Ranked variants of an antibody Fv against a bacterial DUF6883 protein

The target was a bacterial DUF6883 domain-containing protein: MSLDYIFKPGADHGKNVVFESLGYTADDSATLSEIWQTQAAQKYANGDFTLGKADQYGQRINIEIALPGKGGASRQTSYLQSGWMIQPDGSLKLNTPFSGFTRSRP

The starting antibody Fv, numbered sequentially along each chain, was: VH: QITLKESGPTLVKPTQTLTLTCTVSGFSLTEYAVHWIRQPPGKALEWLGVILPNDNKRYNAAFMSRLTITKDNSKNQVVLTMNNMDPVDTATYYCARNYGSSSPFAYWGQGTLVTVSS VL: DIQMTQSPSSLSASVGDRVTITCKASQDVLFFVAWYQQKPGKAPKLLIYDSSSRATGVPDRFSGSGYGTDFTFTISSLQPEDIATYFCQQSNKLPKTFGQGTKLEIK

Co-folded model of the target and the binder:
């Protein structure tokens, strides 16, 4: 799934501000998509996820994305909750690229 | 408070089947995966497998032919079954939970030593 | 499987010393490496995850770094209570694998 839409003003409830605060811009949408897809595929395969709601649209899961900062934030890693839908073929479809920062960490 | 506790026999004879139960508290097995990990005396930890919230399993290929992990969500129990035990399987067995959708093992049971001998 | 090779296997140091332990992964694990402390008869305790993040309540003297295949764990000023075995773990791919450990003793 493309993440280009996140950087359009007003799109996806203003989530562009969160990614911009971490040093990412619209030029980074392909890099962010690769980070999300790579980490989600690996964490799903490894069992590193939690279950979300199940309804008529399917089973949702939550995957924590570890996003290294860019530019002035380059020495920090932020932990972002992301929401995915398990498809009938077992693949993952991104629903929500950012639903919040991880609140309780070890 | 998140807790995990292993229970079961501490002595098993060669060729017998080991059954260990991990009893969990403070979280739901319908939301979080539980892993089994063992440590032979004086040696490195070995990851055995995981049971996922949706009941799917992942096993270490080295143990897959004789390993089964099951659970009962309503009893908060995860069960490890390992067939055809051998003295080299003597180890402390742990159940552990990763930090939800994060990779590290943040929560461990205290472990139970299982000795396999005649 | 990804092998984690840890160095040294044991070391002895004085209180106040800087201690460095390394792990080398046989394949790229990005930054998904954790470090644990284990005292005799106890379960492992998570100290560092994702290469450099300290777990909650872990003192500042513990730190980690690395990306790819080469990882370092450091205790900046060794304390008496730090006597333990330390080991790394990769979680980039299953099976999750652990280093053989470094036994740390105080002179």
């Amino acid at each position: 799934m493309s993440l280009d839409y996140i950087f359009k003003p007003g799109a996806d409830h203003g989530k562009n501000v969160v990614f911009e605060s971490l040093g990412y811009t619209a030029d980074d949408s392909a890099t962010l998509s690769e980070i999300w897809q790579t980490q989600a595929a690996q964490k799903y395969a490894n069992g590193d996820f939690t279950l979300g709601k199940a309804d008529q649209y399917g089973q949702r899961i939550n995957i924590e994305i570890a996003l290294p900062g860019k530019g002035g934030a380059s020495r920090q890693t932020s932990y972002l909750q992301s929401g995915w839908m398990i498809q009938p073929d077992g693949s993952l479809k991104l629903n929500t690229p950012f639903s919040g920062f991880t609140r309780s960490r070890p | 408070q998140i807790t995990l506790k292993e229970s079961g026999p501490t002595l098993v004879k060669p060729t017998q089947t080991l059954t260990l139960t991990c009893t969990v508290s403070g979280f739901s097995l319908t939301e979080y995966a539980v892993h089994w990990i063992r440590q032979p005396p004086g040696k490195a930890l070995e990851w055995l497998g995981v049971i996922l919230p949706n009941d799917n399993k992942r096993y270490n290929a080295a143990f897959m032919s004789r390993l089964t992990i099951t659970k009962d969500n309503s009893k908060n129990q995860v069960v490890l079954t390992m067939n055809n035990m051998d003295p080299v399987d003597t180890a402390t067995y742990y159940c552990a939970r990763n930090y939800g959708s994060s990779s590290p093992f943040a929560y461990w049971g205290q472990g139970t030593l299982v000795t396999v001998s005649s | 499987d990804i092998q984690m090779t840890q160095s040294p296997s044991s070391l002895s140091a004085s209180v106040g010393d800087r201690v460095t332990i390394t792990c080398k992964a046989s394949q790229d694990v990005l930054f998904f490496v954790a470090w644990y402390q284990q005292k005799p008869g106890k379960a492992p305790k998570l100290l560092i995850y994702d290469s450099s993040s300290r777990a909650t309540g872990v003192p500042d003297r513990f730190s980690g770094s690395g990306y790819g295949t080469d990882f370092t764990f450091t205790i900046s000023s060794l304390q008496p209570e730090d006597i333990a075995t330390y080991f790394c773990q990769q979680s980039n791919k299953l099976p999750k694998t652990f280093g053989q450990g470094t036994k740390l003793e105080i002179k």

Every structure and change in binding described here was predicted, and none was measured.

The first trial, light-chain N92F in CDR-L3, gave a better predicted binder. The asparagine had hydrogen-bonded to target N46 through its backbone, so that bond survived the swap. Phenylalanine also lay against the helical target residue Q42 and made a backbone hydrogen bond to it, while light-chain F32 picked up contact with target K43. The ring probably covered the helix surface better than the small amide had. This variant became the incumbent, the design on which further edits were made.

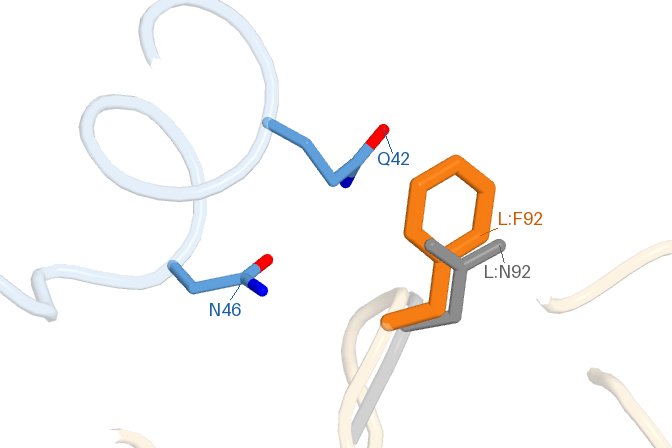
Light-chain N92F, with the old side chain in gray, the new one in orange and target Q42 and N46 in blue. Dashes in these pictures mark polar contacts in a single prediction; the text goes by what most predictions agree on, which may be fewer bonds.

Heavy-chain Y99V, in CDR-H3, ranked about level with the incumbent and was not kept. The tyrosine had stretched along target S104, R105 and P106, hydrogen-bonding to the S104 backbone, whereas valine reached only P106. Apparently the ring's wider reach along this terminal loop added little.

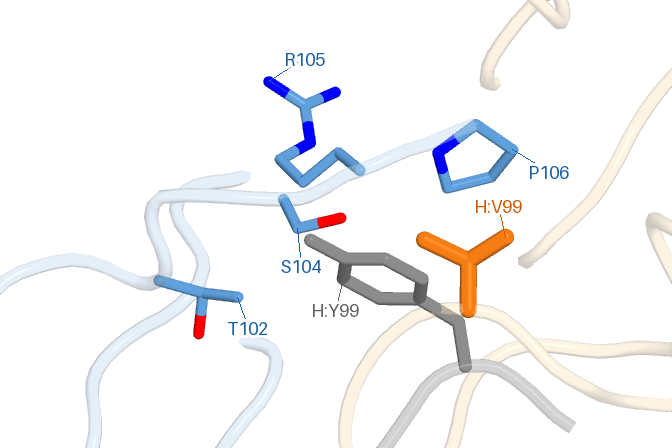
Heavy-chain Y99V with target T102, S104, R105 and P106.

With light-chain F31W in CDR-L1, the modelled interface deteriorated sharply, and the phenylalanine stayed. Both rings rested on target A66 and P68, although light-chain K93 lost contact with target Q42 in the variant. The contacts hardly account for so large a drop, but the bulkier indole may have fitted this small nonpolar patch poorly.

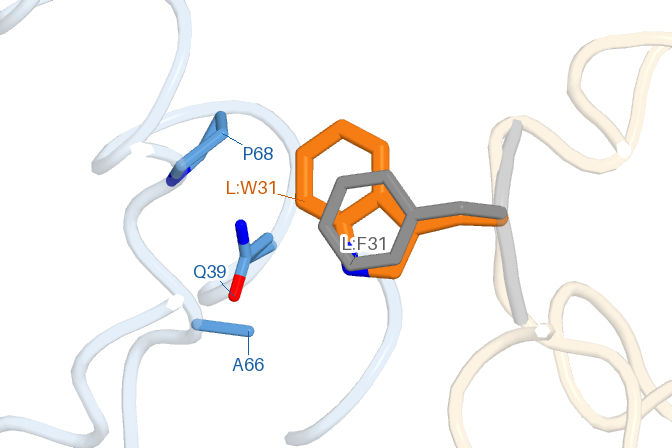
Light-chain F31W beside target Q39, A66 and P68.

Heavy-chain S103Y, in CDR-H3, left predicted binding much as it was, and the incumbent stood. The serine had hydrogen-bonded to target D48; tyrosine only grazed target N46 and D48, and the bond from heavy-chain N98 to D48 disappeared too. These neutral partners of the target aspartate seemed to be dispensable.

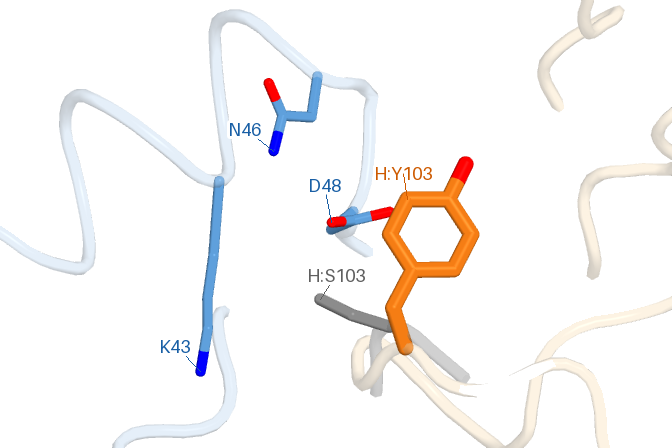
Heavy-chain S103Y with target K43, N46 and D48.

Light-chain D50N, in CDR-L2, made a poorer predicted binder and was dropped. Asparagine kept both the hydrogen bond and the packing that aspartate had made with target Y79, and heavy-chain Y32 even gained contact with target T50. Since the two side chains are nearly the same shape, losing the negative charge was the likeliest cause, though the contacts themselves showed no penalty.

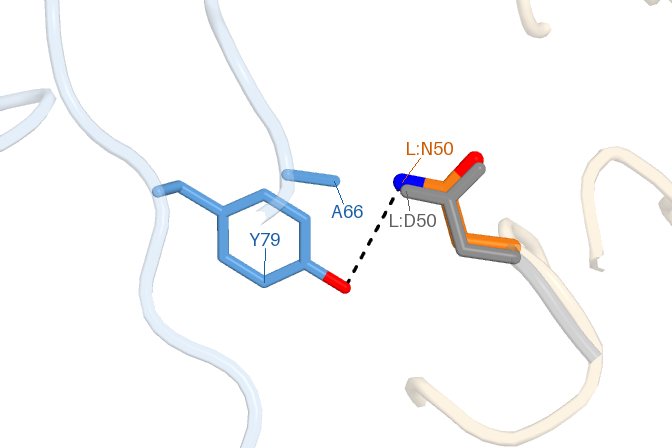
Light-chain D50N near target A66 and Y79.

The next trial, light-chain F31Y, ranked worse than the incumbent and was discarded. Tyrosine still lay on target A66 and P68, and it added hydrogen bonds to target Q39 and the A66 backbone. Elsewhere, however, light-chain Y49 came off target Y79, and light-chain D50 sat close to the like charge of target E64. As with tryptophan, a larger and more polar ring may have disturbed the surrounding fit, here by more than the new bonds could repay.

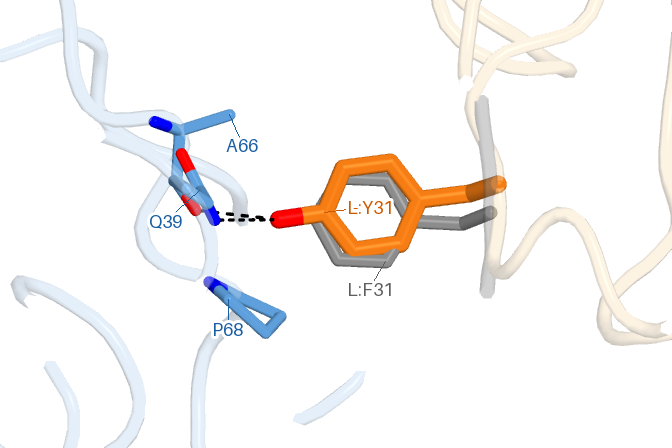
Light-chain F31Y with target Q39, A66 and P68.

By the model, heavy-chain S101G in CDR-H3 was about as likely to bind as the incumbent, which was retained. Serine had touched target F49 and hydrogen-bonded to the backbone of target E64, while glycine merely brushed target D48 and F49. Either those contacts were worth little or the more flexible backbone made up for them.

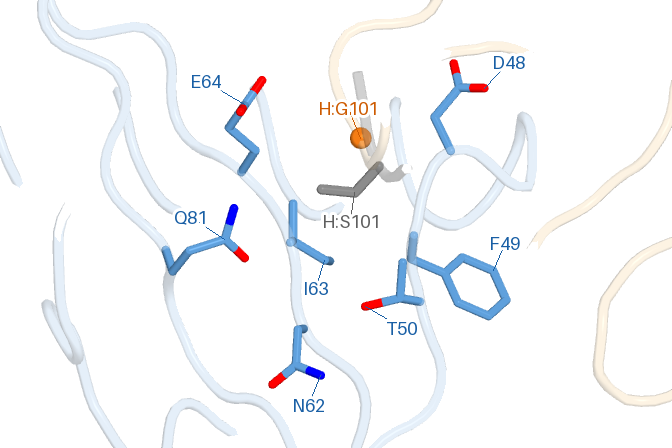
Heavy-chain S101G among target residues including D48, F49, I63 and E64.

Light-chain L30F, in CDR-L1, was expected to be a weaker binder and was set aside. The leucine had only skimmed target T38, and phenylalanine found no consistent contact at all. The losses lay nearby, where light-chain F32 left target K43 and light-chain K93 left target Q42. Extra bulk at the rim may have unsettled the neighbouring side chains that held the target helix.

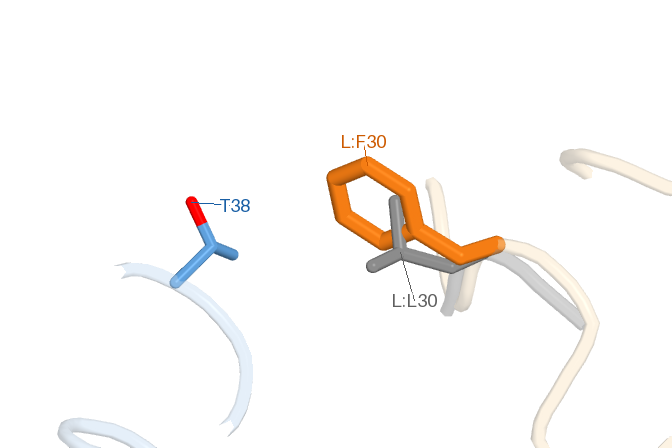
Light-chain L30F near target T38.

The framework edit light-chain Y49Q also ranked worse and was not taken forward. Tyrosine had spanned target Y79, R105 and P106 and hydrogen-bonded to R105; glutamine made only glancing contact with target R103. Heavy-chain Y99 lost its packing against target R105 and P106 as well, and heavy-chain S102 its hydrogen bond to target E64. The broad ring plausibly helped to position the target's terminal loop against both chains.

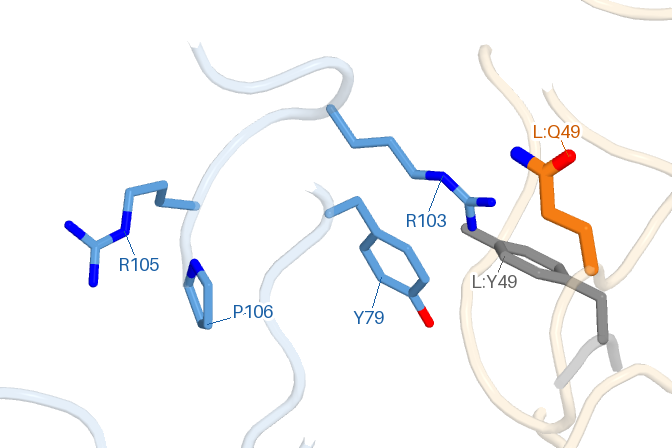
Light-chain Y49Q with target Y79, R103, R105 and P106.

Light-chain K93T, in CDR-L3, made no appreciable difference to the ranking, so the lysine remained. Its packing against target Q42 gave way to a hydrogen bond from threonine to the same residue. Heavy-chain Y32 and S101 gained contact with target T50 and E64 respectively, but overall the exchange appeared to be an even one.

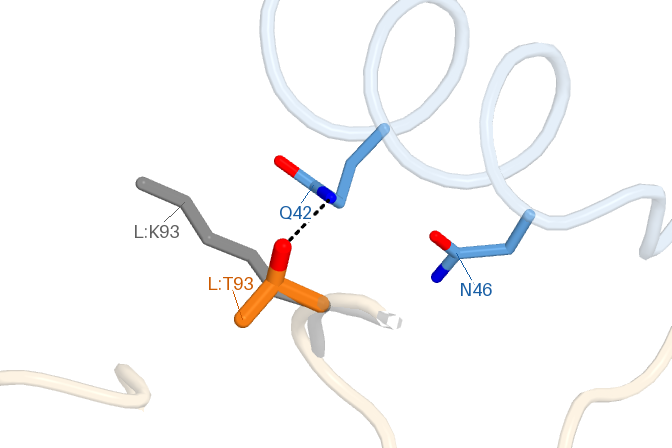
Light-chain K93T beside target Q42 and N46.

After light-chain S51A in CDR-L2, the modelled interface was essentially no better or worse, and the edit was not adopted. Neither serine nor alanine engaged the target in any lasting way, which probably explains the tolerance. Heavy-chain S101 acquired packing with target E64 and a hydrogen bond to target Q81, to no evident benefit.

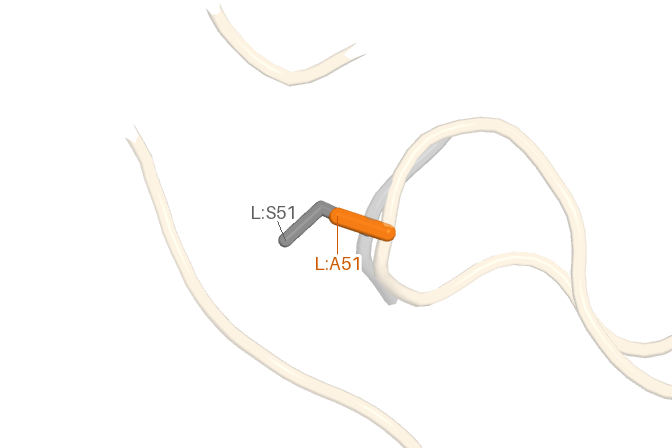
Light-chain S51A, with no target residue close enough to be drawn.

Light-chain D50Y was a far poorer predicted binder and was rejected. The aspartate had sat against target Y79 and hydrogen-bonded to it, but the variant could not be placed reliably on the target, so there were no new contacts to interpret. Tyrosine removed the charge, as asparagine had, and its added bulk may explain the larger penalty.

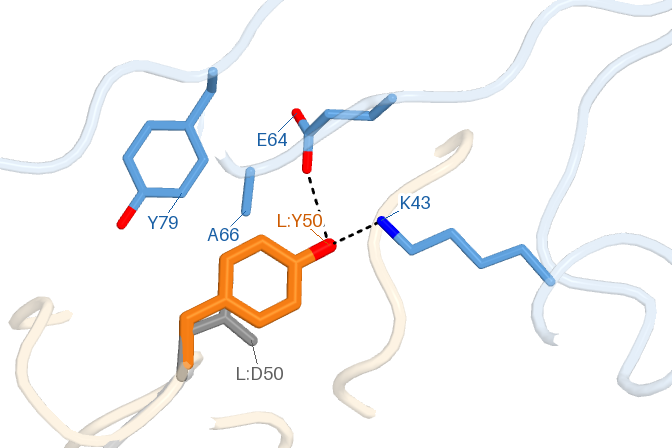
Light-chain D50Y with target K43, E64, A66 and Y79.

With heavy-chain A33N in CDR-H1, the modelled interface improved. Alanine had made no stable contact, whereas asparagine reached the target loop and hydrogen-bonded to the backbone of G47. Light-chain F32 also gained contact with target A66. Glycine leaves its backbone unusually accessible, and a short amide was probably well suited to meet it. The variant, carrying light-chain N92F + heavy-chain A33N, became the incumbent.

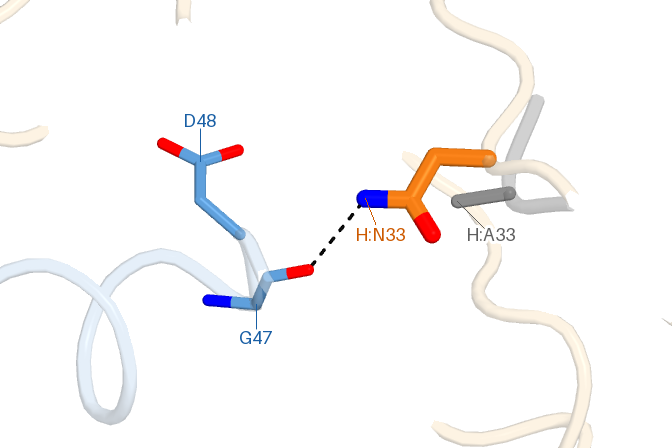
Heavy-chain A33N beside target G47 and D48.

Heavy-chain N98S, in CDR-H3, ranked about the same as this new incumbent and did not replace it. Serine gave up the asparagine's hydrogen bond to target D48. Heavy-chain N33 and R58 also lost their bonds to the backbones of target G47 and A45, and heavy-chain L52 left target F49. In return, heavy-chain Y99 met target R103, and heavy-chain S101 bonded to target N46 and, through its own backbone, to target D48. The gains and losses may have roughly cancelled.

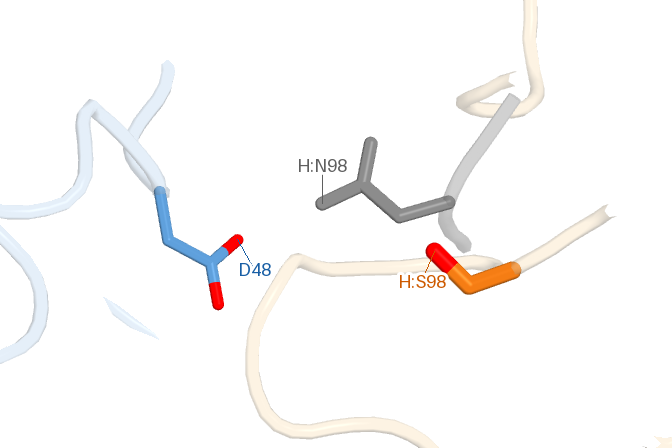
Heavy-chain N98S with target D48.

Light-chain F92S made the Fv less likely to bind, by the model, and phenylalanine was retained. Serine preserved the backbone hydrogen bond to target N46 but traded the ring's packing on target Q42 for a hydrogen bond, and light-chain K93 lost its contact with Q42. With both asparagine and serine ranking below phenylalanine, covering this part of the helix seemed to matter more than offering it a polar partner.

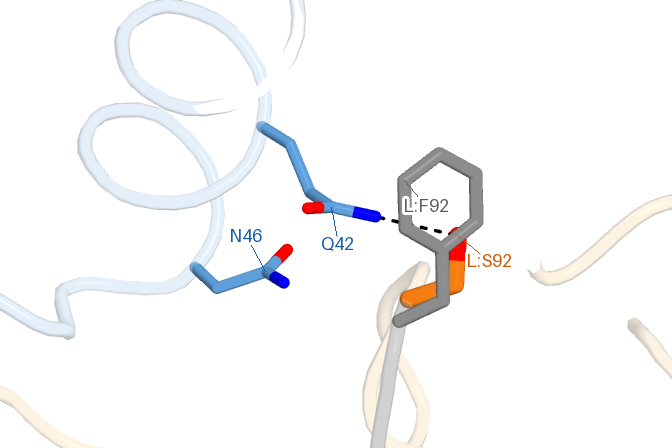
Light-chain F92S beside target Q42 and N46.

Predicted binding was little changed by heavy-chain S102G in CDR-H3, and the incumbent stayed. The serine had hydrogen-bonded to target R105, while glycine made only marginal contact with target K43 and D48. A bond to a long, flexible arginine can be worth little, and that may have been so here.

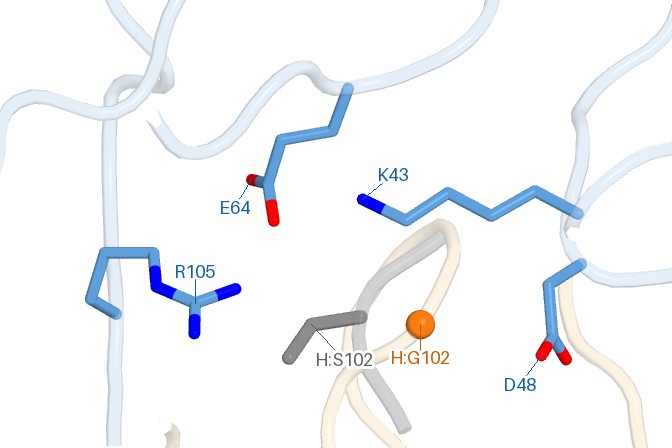
Heavy-chain S102G with target K43, D48, E64 and R105.

Heavy-chain N98T was about as good a predicted binder as the incumbent and was not carried forward. Like serine, threonine lost the hydrogen bond to target D48 and made no regular contact in its place. Heavy-chain S101 also lost its bond to the backbone of target E64. Together, the two substitutions suggested that the design did not depend on this asparagine.

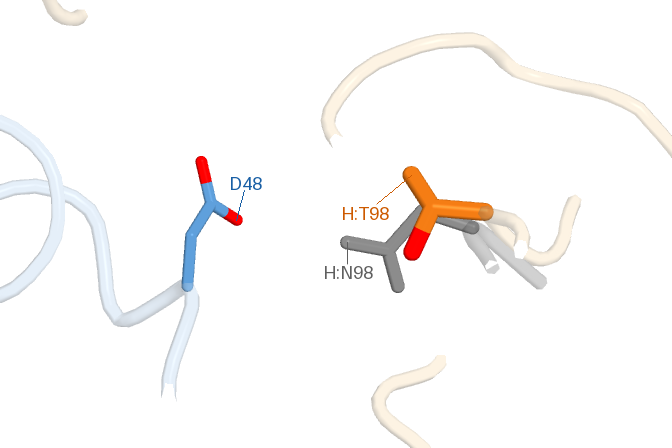
Heavy-chain N98T near target D48.

Light-chain D50F was expected to be a much weaker binder and was discarded. In this incumbent the aspartate formed a salt bridge with target R105, besides its packing and hydrogen bond with target Y79. The variant gave no trustworthy binding arrangement, but phenylalanine can supply neither polar interaction. Its resemblance to the tyrosine result pointed to lost charge compounded by a ring too large for the site.

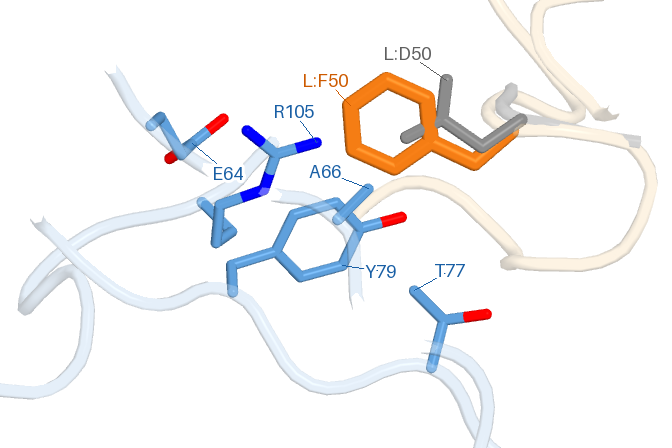
Light-chain D50F, laid onto the earlier design's pose, with target E64, A66, T77, Y79 and R105.

The best design overall carried light-chain N92F + heavy-chain A33N. It ranked far better than the start, and its interface was predicted with confidence.

Its sequence was: VH: QITLKESGPTLVKPTQTLTLTCTVSGFSLTEYNVHWIRQPPGKALEWLGVILPNDNKRYNAAFMSRLTITKDNSKNQVVLTMNNMDPVDTATYYCARNYGSSSPFAYWGQGTLVTVSS VL: DIQMTQSPSSLSASVGDRVTITCKASQDVLFFVAWYQQKPGKAPKLLIYDSSSRATGVPDRFSGSGYGTDFTFTISSLQPEDIATYFCQQSFKLPKTFGQGTKLEIK

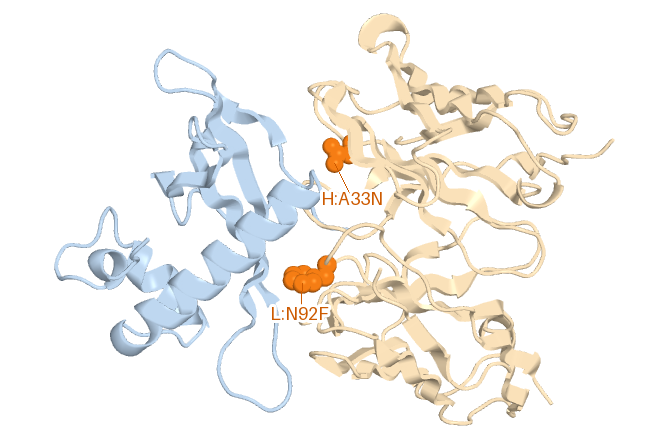
The whole final complex, with the target in pale blue, the binder in pale orange and the side chains that differ from the start as orange spheres.

Against this target, the predictions favored a light chain with a small acidic residue at position 50, beside target Y79 and R105, and a tyrosine at 49 bridging target Y79 and the terminal loop. They preferred phenylalanine at light-chain 31, over target A66 and P68, and again at light-chain 92, against target Q42. On the heavy chain, they favored an asparagine at 33 that could reach the backbone of target G47. Heavy-chain 98, 99 and 101 to 103 tolerated the single edits tried, as did light-chain 51 and 93. Other contacts, including the salt bridge from light-chain K96 to target D48, went untested.

The predictions argued most strongly against an aromatic ring at light-chain 50 and tryptophan at light-chain 31. They also disfavored, on the same chain, a neutral amide at 50, tyrosine at 31, phenylalanine at 30, glutamine at 49 and a small polar residue at 92. On the whole they favored well-fitted aromatic packing around a preserved charge, with new hydrogen bonds added only where that packing stayed intact.